# Minibinder design against a clostridial DUF1659 protein

The target, a DUF1659 domain-containing protein from Clostridia: MAVANKNSTKLALVLVTGSKEGKATTKTMTLSKIKPSAEDDKIFATAKAIESLLRYPVSSIEKNDNYSLTDM

The starting design, a 91-residue minibinder: EEEEEELEEEAKELWKELRKDFRKKLEDAKNPAKAFLKILRKFAKRIGRLVREEYSASSSSSINAALAKLIAKIRIIKNAKDLFEDEEEED

Predicted structure:
């Protein structure tokens, strides 16, 4: 029987860095080592605080969870 | 009241200064989480200094209330510090 264990959580901010031929260009900033138990409200507030420090607007705030499967 | 507004404006200017100093570093950082935490540590340290200086210069109750509001306003940023796993697992 396989069990999924949450190993890590990352916060990703998709930054709009400019425009090329009328199409937005983006860069993704990823913050690793977020506690897997972290509350979504606090993660979002942190992302907004980081956005206030950047010169680029954030088009998307994403949470990435990684799981491992083990036999338990 | 006027002293409370002055203290809040100082915190806003400090945040703007930190933003200017760290904007490029944060955007270009190989480890953005570490760069962000460094910014938070500097902000907390400078706010703490500001709080201590204002407290020692005045015994007014309006100053104490302004200090409490200032501390509460930076709490969200300090909560961000608690979101990250400690790198100092080593003793």
């Amino acid at each position: 029987m396989a069990v999924a264990n949450k190993n890590s959580t990352k916060l990703a901010l998709v930054l709009v860095t400019g425009s090329k031929e009328g199409k937005a260009t983006t860069k993704t900033m990823t913050l690793s080592k977020i506690k897997p138990s972290a509350e979504d409200d606090k993660i979002f507030a942190t992302a907004k605080a980081i956005e206030s420090l950047l010169r680029y607007p954030v088009s998307s705030i994403e949470k990435n969870d990684n799981y491992s499967l083990t036999d338990m | 009241e006027e002293e409370e507004e002055e203290l809040e404006e100082e915190a806003k200017e400090l945040w703007k200064e930190l933003r200017k100093d760290f904007r490029k570093k944060l955007e270009d950082a190989k480890n953005p989480a570490k760069a962000f935490l460094k910014i938070l540590r500097k902000f907390a340290k400078r706010i703490g200094r500001l709080v201590r200086e204002e407290y020692s210069a005045s015994s007014s109750s309006s100053i104490n209330a302004a200090l409490a509001k200032l501390i509460a306003k930076i709490r969200i940023i300090k909560n961000a510090k608690d979101l990250f796993e400690d790198e100092e697992e080593e003793d």

The site centres on a target helix running from Lys42 to Leu53, followed by a loop bearing Leu54, Arg55 and Tyr56. Alongside lies a strand carrying Lys27, Met29 and Leu31, which leads into a loop with Lys33, Ile34 and Lys35. The binder meets this surface with three helices and adjoining loops.

All structures and effects on binding here are computed from a model of the interface, not measured. Each design is made from, and compared with, the baseline, meaning the best design up to that point.

## The binder's loops and helix ends

The first design combines E27W, L83D and E85Q. Binder Glu27, in the loop after helix 1, lies against target Leu54, Arg55 and Tyr56 and forms a salt bridge with Arg55. Binder Leu83 rests on target Lys42, Ile43 and Thr46, while binder Glu85 contacts target Lys33 and Lys35.

Together these substitutions may render the binder far less potent at binding the target, and the model finds no convincing pose. Burying aspartate in place of leucine could be costly, but the three effects cannot be separated.

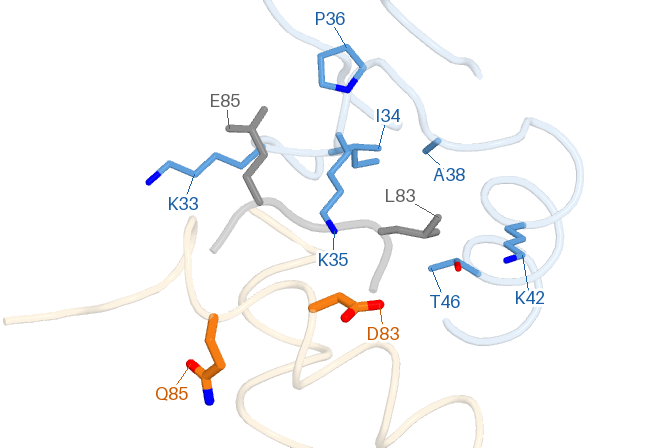
L83D and E85Q laid onto the baseline's pose near target Lys33, Lys35, Lys42 and Thr46, with old side chains in gray, new ones in orange and target residues in blue. Here and below, any dashes link polar atoms that lie close in one sampled model; the discussion ignores those that don't recur across predictions.

The next design tests E27R alone, replacing the binder glutamate that pairs with target Arg55 and hydrogen-bonds through its backbone to target Lys27. The mutation is predicted to compromise affinity severely, with no reliable placement on the target. A likely cause is repulsion from putting a positive side chain near those two basic residues.

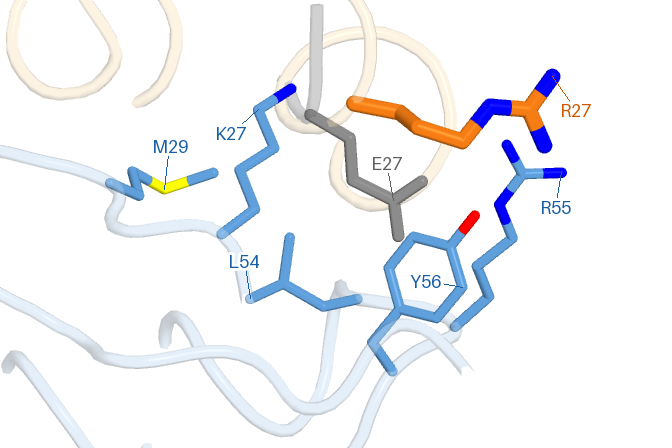
E27R laid onto the baseline's pose beside target Lys27, Leu54, Arg55 and Tyr56.

## Helices 2 and 3

P32L, F36Y and E87K come as a set. In binder helix 2, Pro32 sits on target Met29 and Leu31, and Phe36 on target Thr46, Ile50 and Leu53. Glu87, in the binder's tail, only grazes target Lys33.

With these substitutions, predicted affinity drops sharply and the pose becomes uncertain. Tyrosine may push a hydroxyl into a largely nonpolar patch, and leucine may fit the strand less well than compact proline, though neither idea is tested separately.

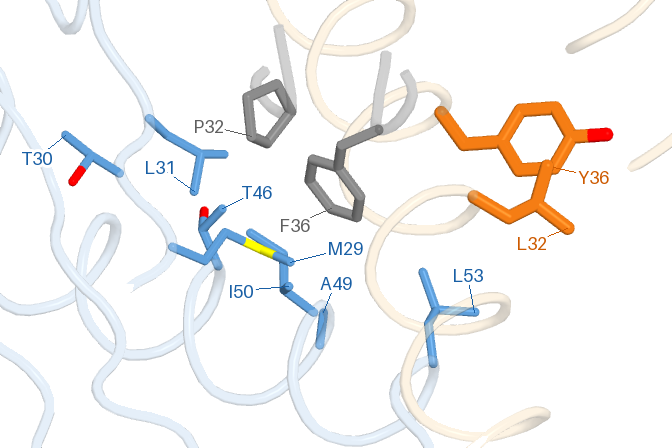
F36Y and P32L laid onto the baseline's pose near target Met29, Leu31, Ile50 and Leu53.

A33M lengthens a helix 2 side chain of the binder that touches only target Leu31. This variant is expected to bind less tightly than the baseline. It has no dependable pose, so there are no contacts to explain why a nonpolar residue fares poorly beside a leucine.

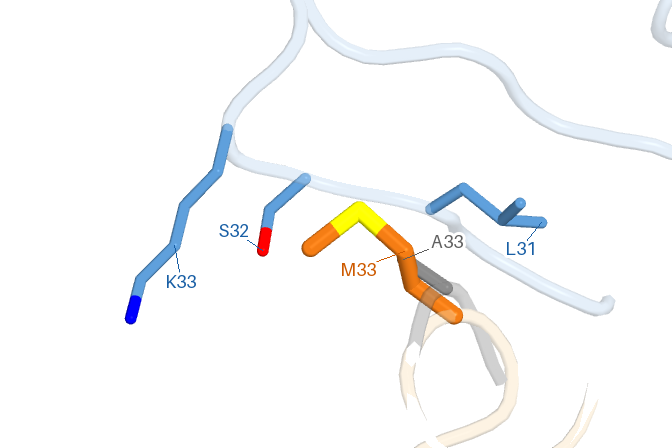
A33M beside target Leu31, Ser32 and Lys33.

Another design joins I76H, A80E and E87L. In binder helix 3, Ile76 has no consistent contact with the target and Ala80 just reaches target Thr46, while binder Glu87 brushes target Lys33.

Next to the baseline, this variant is predicted to bind worse, and its position on the target is unresolved. Polar groups at 76 and 80 might be awkward to bury against the target helix, but the change at 87 could also contribute.

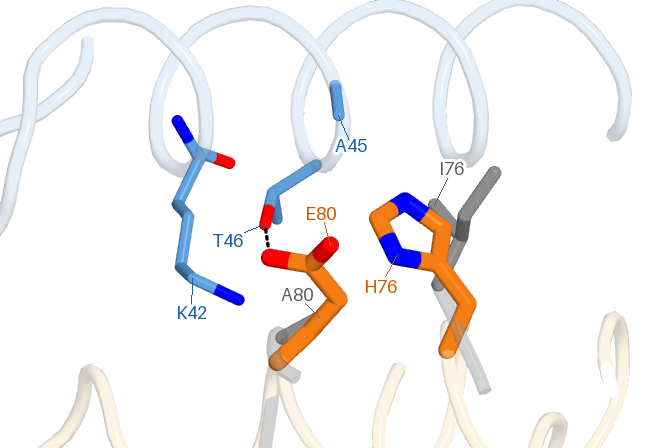
A80E and I76H near target Lys42, Ala45 and Thr46.

A33R returns to the binder alanine resting on target Leu31. The computed binding call is a gain, and A33R enters the baseline.

Binder Arg33 keeps the Leu31 contact and also lies against target Lys33, despite their like charges. Elsewhere, binder Asp82 gains a salt bridge to target Lys42, and binder Leu83 reaches target Ile34. Arginine's long stem may cover the strand while its tip stays solvated. Length alone cannot be the reason, given the methionine result, and the contacts explain the difference only partly.

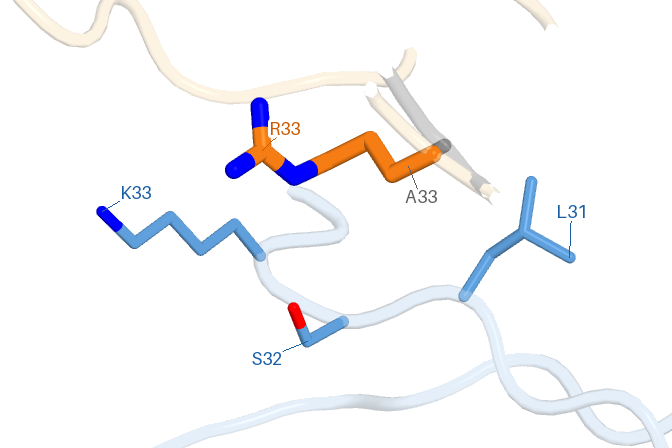
A33R beside target Leu31, Ser32 and Lys33.

## Helix 1 and the loop after it

E27D shortens the binder's acidic partner for target Arg55. It may leave the binder about equally potent at binding the target, according to the model, and is not kept. Aspartate preserves the salt bridge, the hydrogen bonds and the packing on target Leu54, Arg55 and Tyr56, which suggests that glutamate's extra reach is unnecessary.

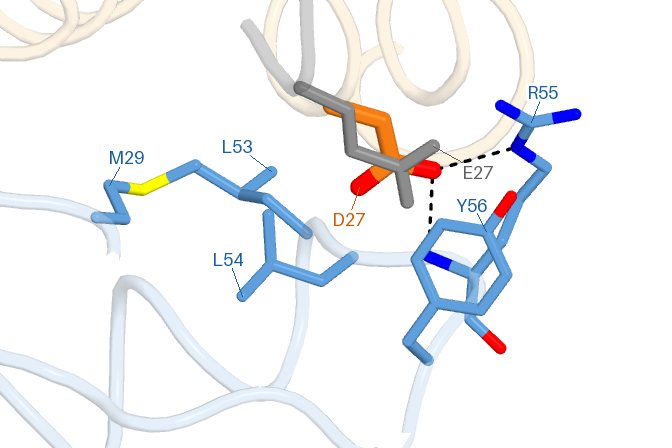
E27D beside target Leu54, Arg55 and Tyr56.

W15I replaces a bulky helix 1 residue of the binder that covers target Ala49 and Leu53 and hydrogen-bonds to target Ser52. The mutation is predicted to boost affinity greatly, and it joins A33R in the baseline.

Ile15 itself hardly reaches Leu53, but its surroundings rearrange. Binder Phe22 now packs against target Ile50 and Leu53, and binder Arg23 hydrogen-bonds to the Leu53 backbone. Binder Leu26 loses target Leu53 and Leu54, and binder Phe36 loses target Thr46. Removing the large ring probably lets helix 1 settle into a better fit.

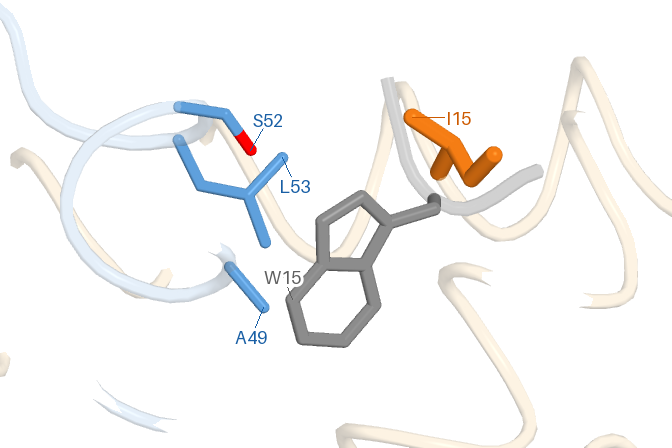
W15I near target Ala49, Ser52 and Leu53.

R23N changes the binder arginine that lies on target Leu54 and Arg55 and hydrogen-bonds to the backbone of Leu53 and Leu54. With this substitution, computed affinity stays roughly put, and so does the baseline.

Asn23 keeps the packing and bonds to the backbone of target Leu53 and Arg55. Binder Glu27 trades its backbone-directed hydrogen bonds and Leu54 contact for packing and a salt bridge with target Lys27. Position 23 seems to need hydrogen bonding more than charge.

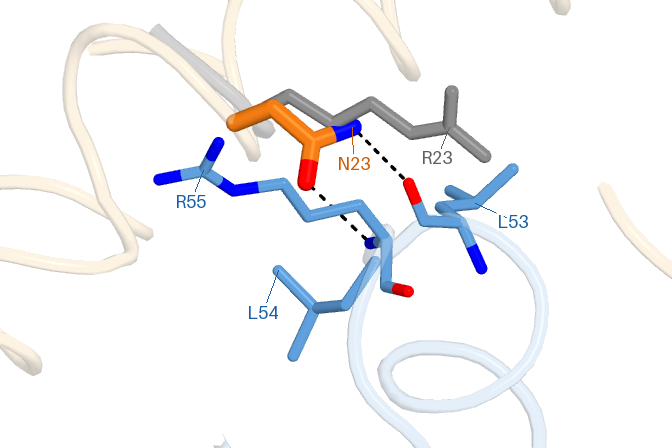
R23N beside target Leu53, Leu54 and Arg55.

## The faces toward the target helix and strand

L18V, L26I and A80K are made together. Binder Leu18 skims target Leu53, binder Leu26 contacts target Met29, and binder Ala80 now sits against target Thr46. The variant should, by prediction, bind far less tightly than the baseline, and no credible pose emerges.

Lysine may crowd Thr46 and bring positive charge near target Lys42. Valine and isoleucine, branched close to the backbone, may also disturb helix 1. No single substitution can be blamed.

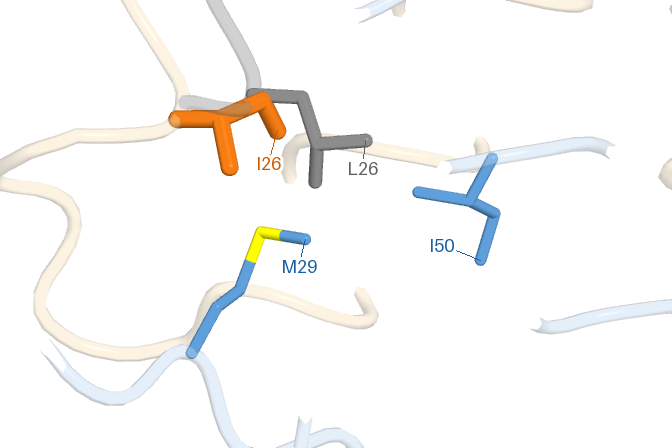
L26I near target Met29 and Ile50.

I76A trims a binder side chain that, in this baseline, packs against target Ala45 and Ala49. The variant is modelled as binding worse and is set aside. Alanine makes only glancing contact with those residues and Thr46, and binder Lys73 loses its hydrogen bond to target Ser52. The target's small alanines apparently need a larger nonpolar partner to fill the space above them.

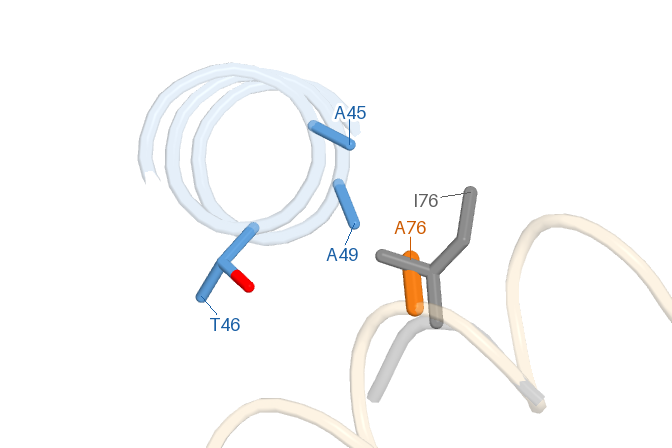
I76A opposite target Ala45, Thr46 and Ala49.

## The interface rim

R19Q removes the charge from a binder residue lying on target Leu53. The predicted binding call is essentially no change, so Arg19 stays. Glutamine makes the same contact, suggesting that the side chain's carbon stem is what serves here.

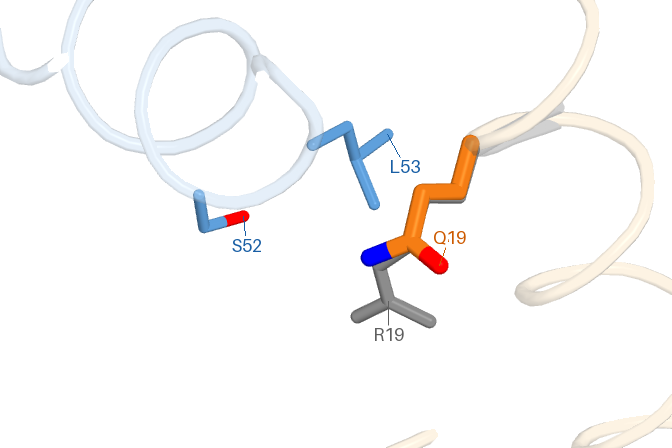
R19Q beside target Ser52 and Leu53.

D28R reverses the charge of a binder loop residue that forms salt bridges with target Lys27 and Arg55. In the model, it leaves the binder about as potent at binding as the baseline, which keeps Asp28.

Arg28 has neither bridge and scarcely meets Lys27, and binder Pro32 loses contact with target Leu31. These salt bridges seem to contribute little. Arginine can perhaps point into solvent here more easily than at position 27.

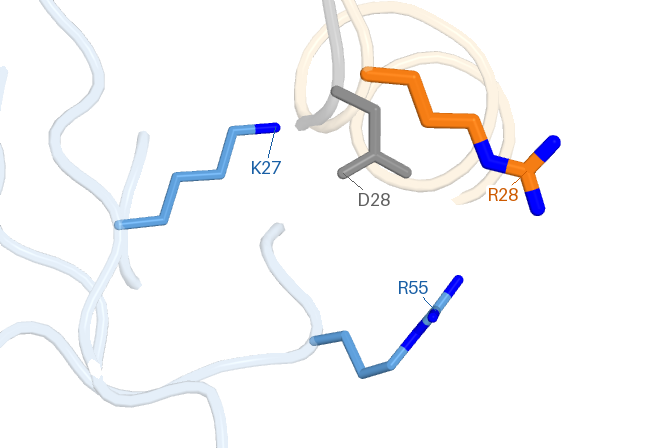
D28R near target Lys27 and Arg55.

I15T puts a small polar residue where binder Ile15 lightly touches target Leu53. The mutation is expected to spare affinity without improving it, and Ile15 is retained.

Threonine touches Leu53 just as lightly, while binder Lys73 gains packing on target Ser52, and binder Ile77 on target Ala49 and Leu53. The result supports the idea that W15I helps by removing bulk.

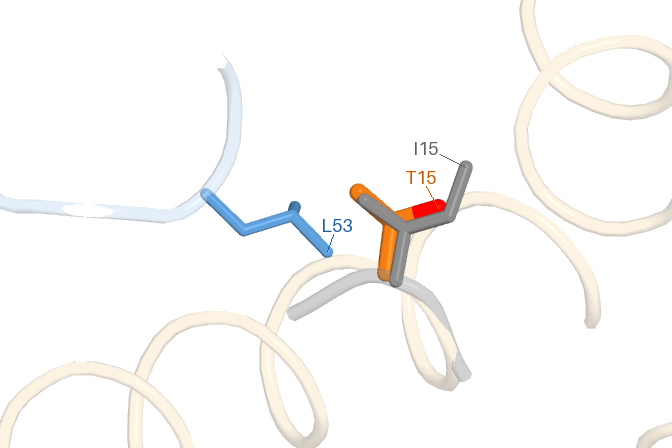
I15T near target Leu53.

## The two ends of the target helix

The next design combines R23N, E27L and I77L. Binder Arg23 bonds to the target backbone at Leu53 and Leu54. Binder Glu27 lies along target Leu54, Arg55 and Tyr56 and pairs with Arg55, while binder Ile77 barely reaches target Ala49 and Leu53. With all three substitutions, predicted affinity increases, and the set is carried into the baseline.

Asn23 again bonds to the backbone of target Leu53 and Arg55. Leu27 gives up the salt bridge and hydrogen bond to Arg55, but keeps the packing and the backbone bond to target Lys27. Leu77 settles on target Ala49, and binder Arg19 gains a hydrogen bond to the target's Ser52 backbone.

Better nonpolar packing is a plausible explanation. R23N is neutral alone, but neither leucine is tested separately, so the gain belongs to the combination. An acid at position 27 is evidently dispensable in this setting.

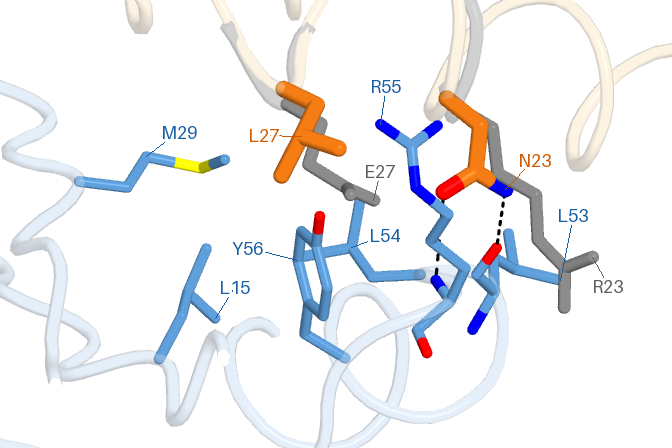
E27L and R23N beside target Leu53, Leu54, Arg55 and Tyr56.

L83W enlarges the binder residue that packs on target Lys42 and Ile43 and shares a backbone hydrogen bond with target Lys35. The variant is predicted to bind less tightly than the baseline and is not adopted.

Tryptophan keeps the backbone bond and the Lys42 contact but exchanges Ile43 for target Ala38. Binder Arg19 also loses its bond to target Ser52. The ring is probably too large for the space leucine occupies.

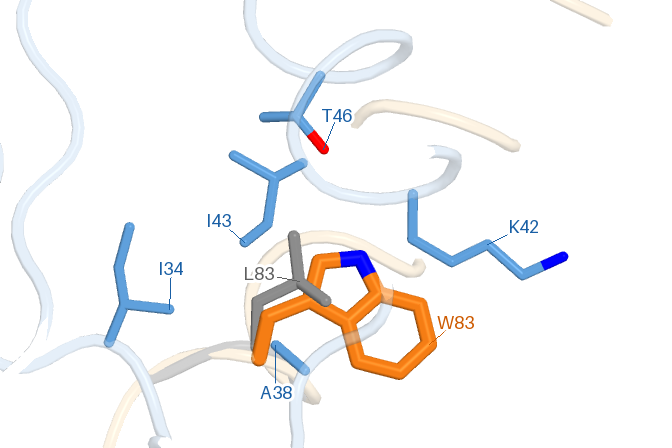
L83W among target Ile34, Ala38, Lys42, Ile43 and Thr46.

## What the target wants from a binder

The best design carries W15I, R23N, E27L, A33R and I77L. It has a confidently modelled interface and is predicted to bind far better than the starting design.

Its sequence: EEEEEELEEEAKELIKELRKDFNKKLLDAKNPRKAFLKILRKFAKRIGRLVREEYSASSSSSINAALAKLIAKIRILKNAKDLFEDEEEED

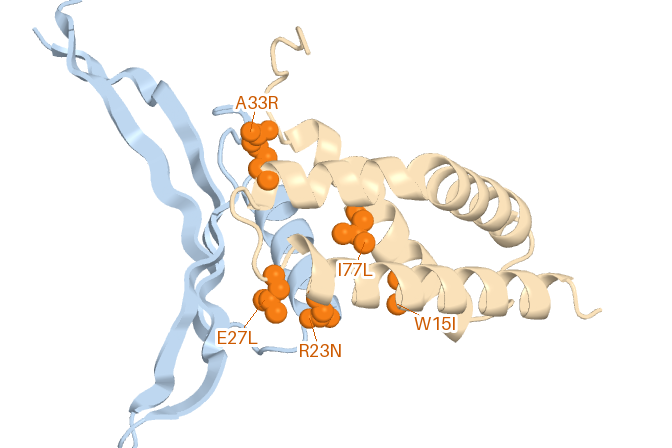
The final complex, with the target in pale blue, the binder in pale orange and side chains that differ from the start as orange spheres.

The predictions favor nonpolar cover for the target helix. Binder Phe22 and Phe36 meet target Ile50, with Phe22 also on Leu53, while binder Ile76, Leu77, Ala80 and Leu83 follow target Ala45, Ala49, Thr46 and Ile43. Position 76 prefers isoleucine to alanine, and 83 prefers leucine to tryptophan. Position 15 does best with a modest side chain such as isoleucine or threonine.

Along the target strand and the loop after it, binder Leu26, Pro32 and Phe84 cover Met29, Leu31 and Ile34. Arginine is favored at binder position 33. Binder residues 82, 83 and 85 make backbone hydrogen bonds to target Lys35 and Lys33.

At the target's Leu54 to Tyr56 loop, the predictions favor a hydrogen-bonding side chain at binder position 23 and one that packs at 27, where leucine and both acids are accommodated. Charge appears to matter little at binder positions 19, 23 and 28.

The predictions argue against tryptophan at binder positions 15 and 83, arginine at 27, methionine at 33 and alanine at 76. Charged residues at 80 or 83 and tyrosine at 36 also deserve caution, although they appear only in designs with several substitutions.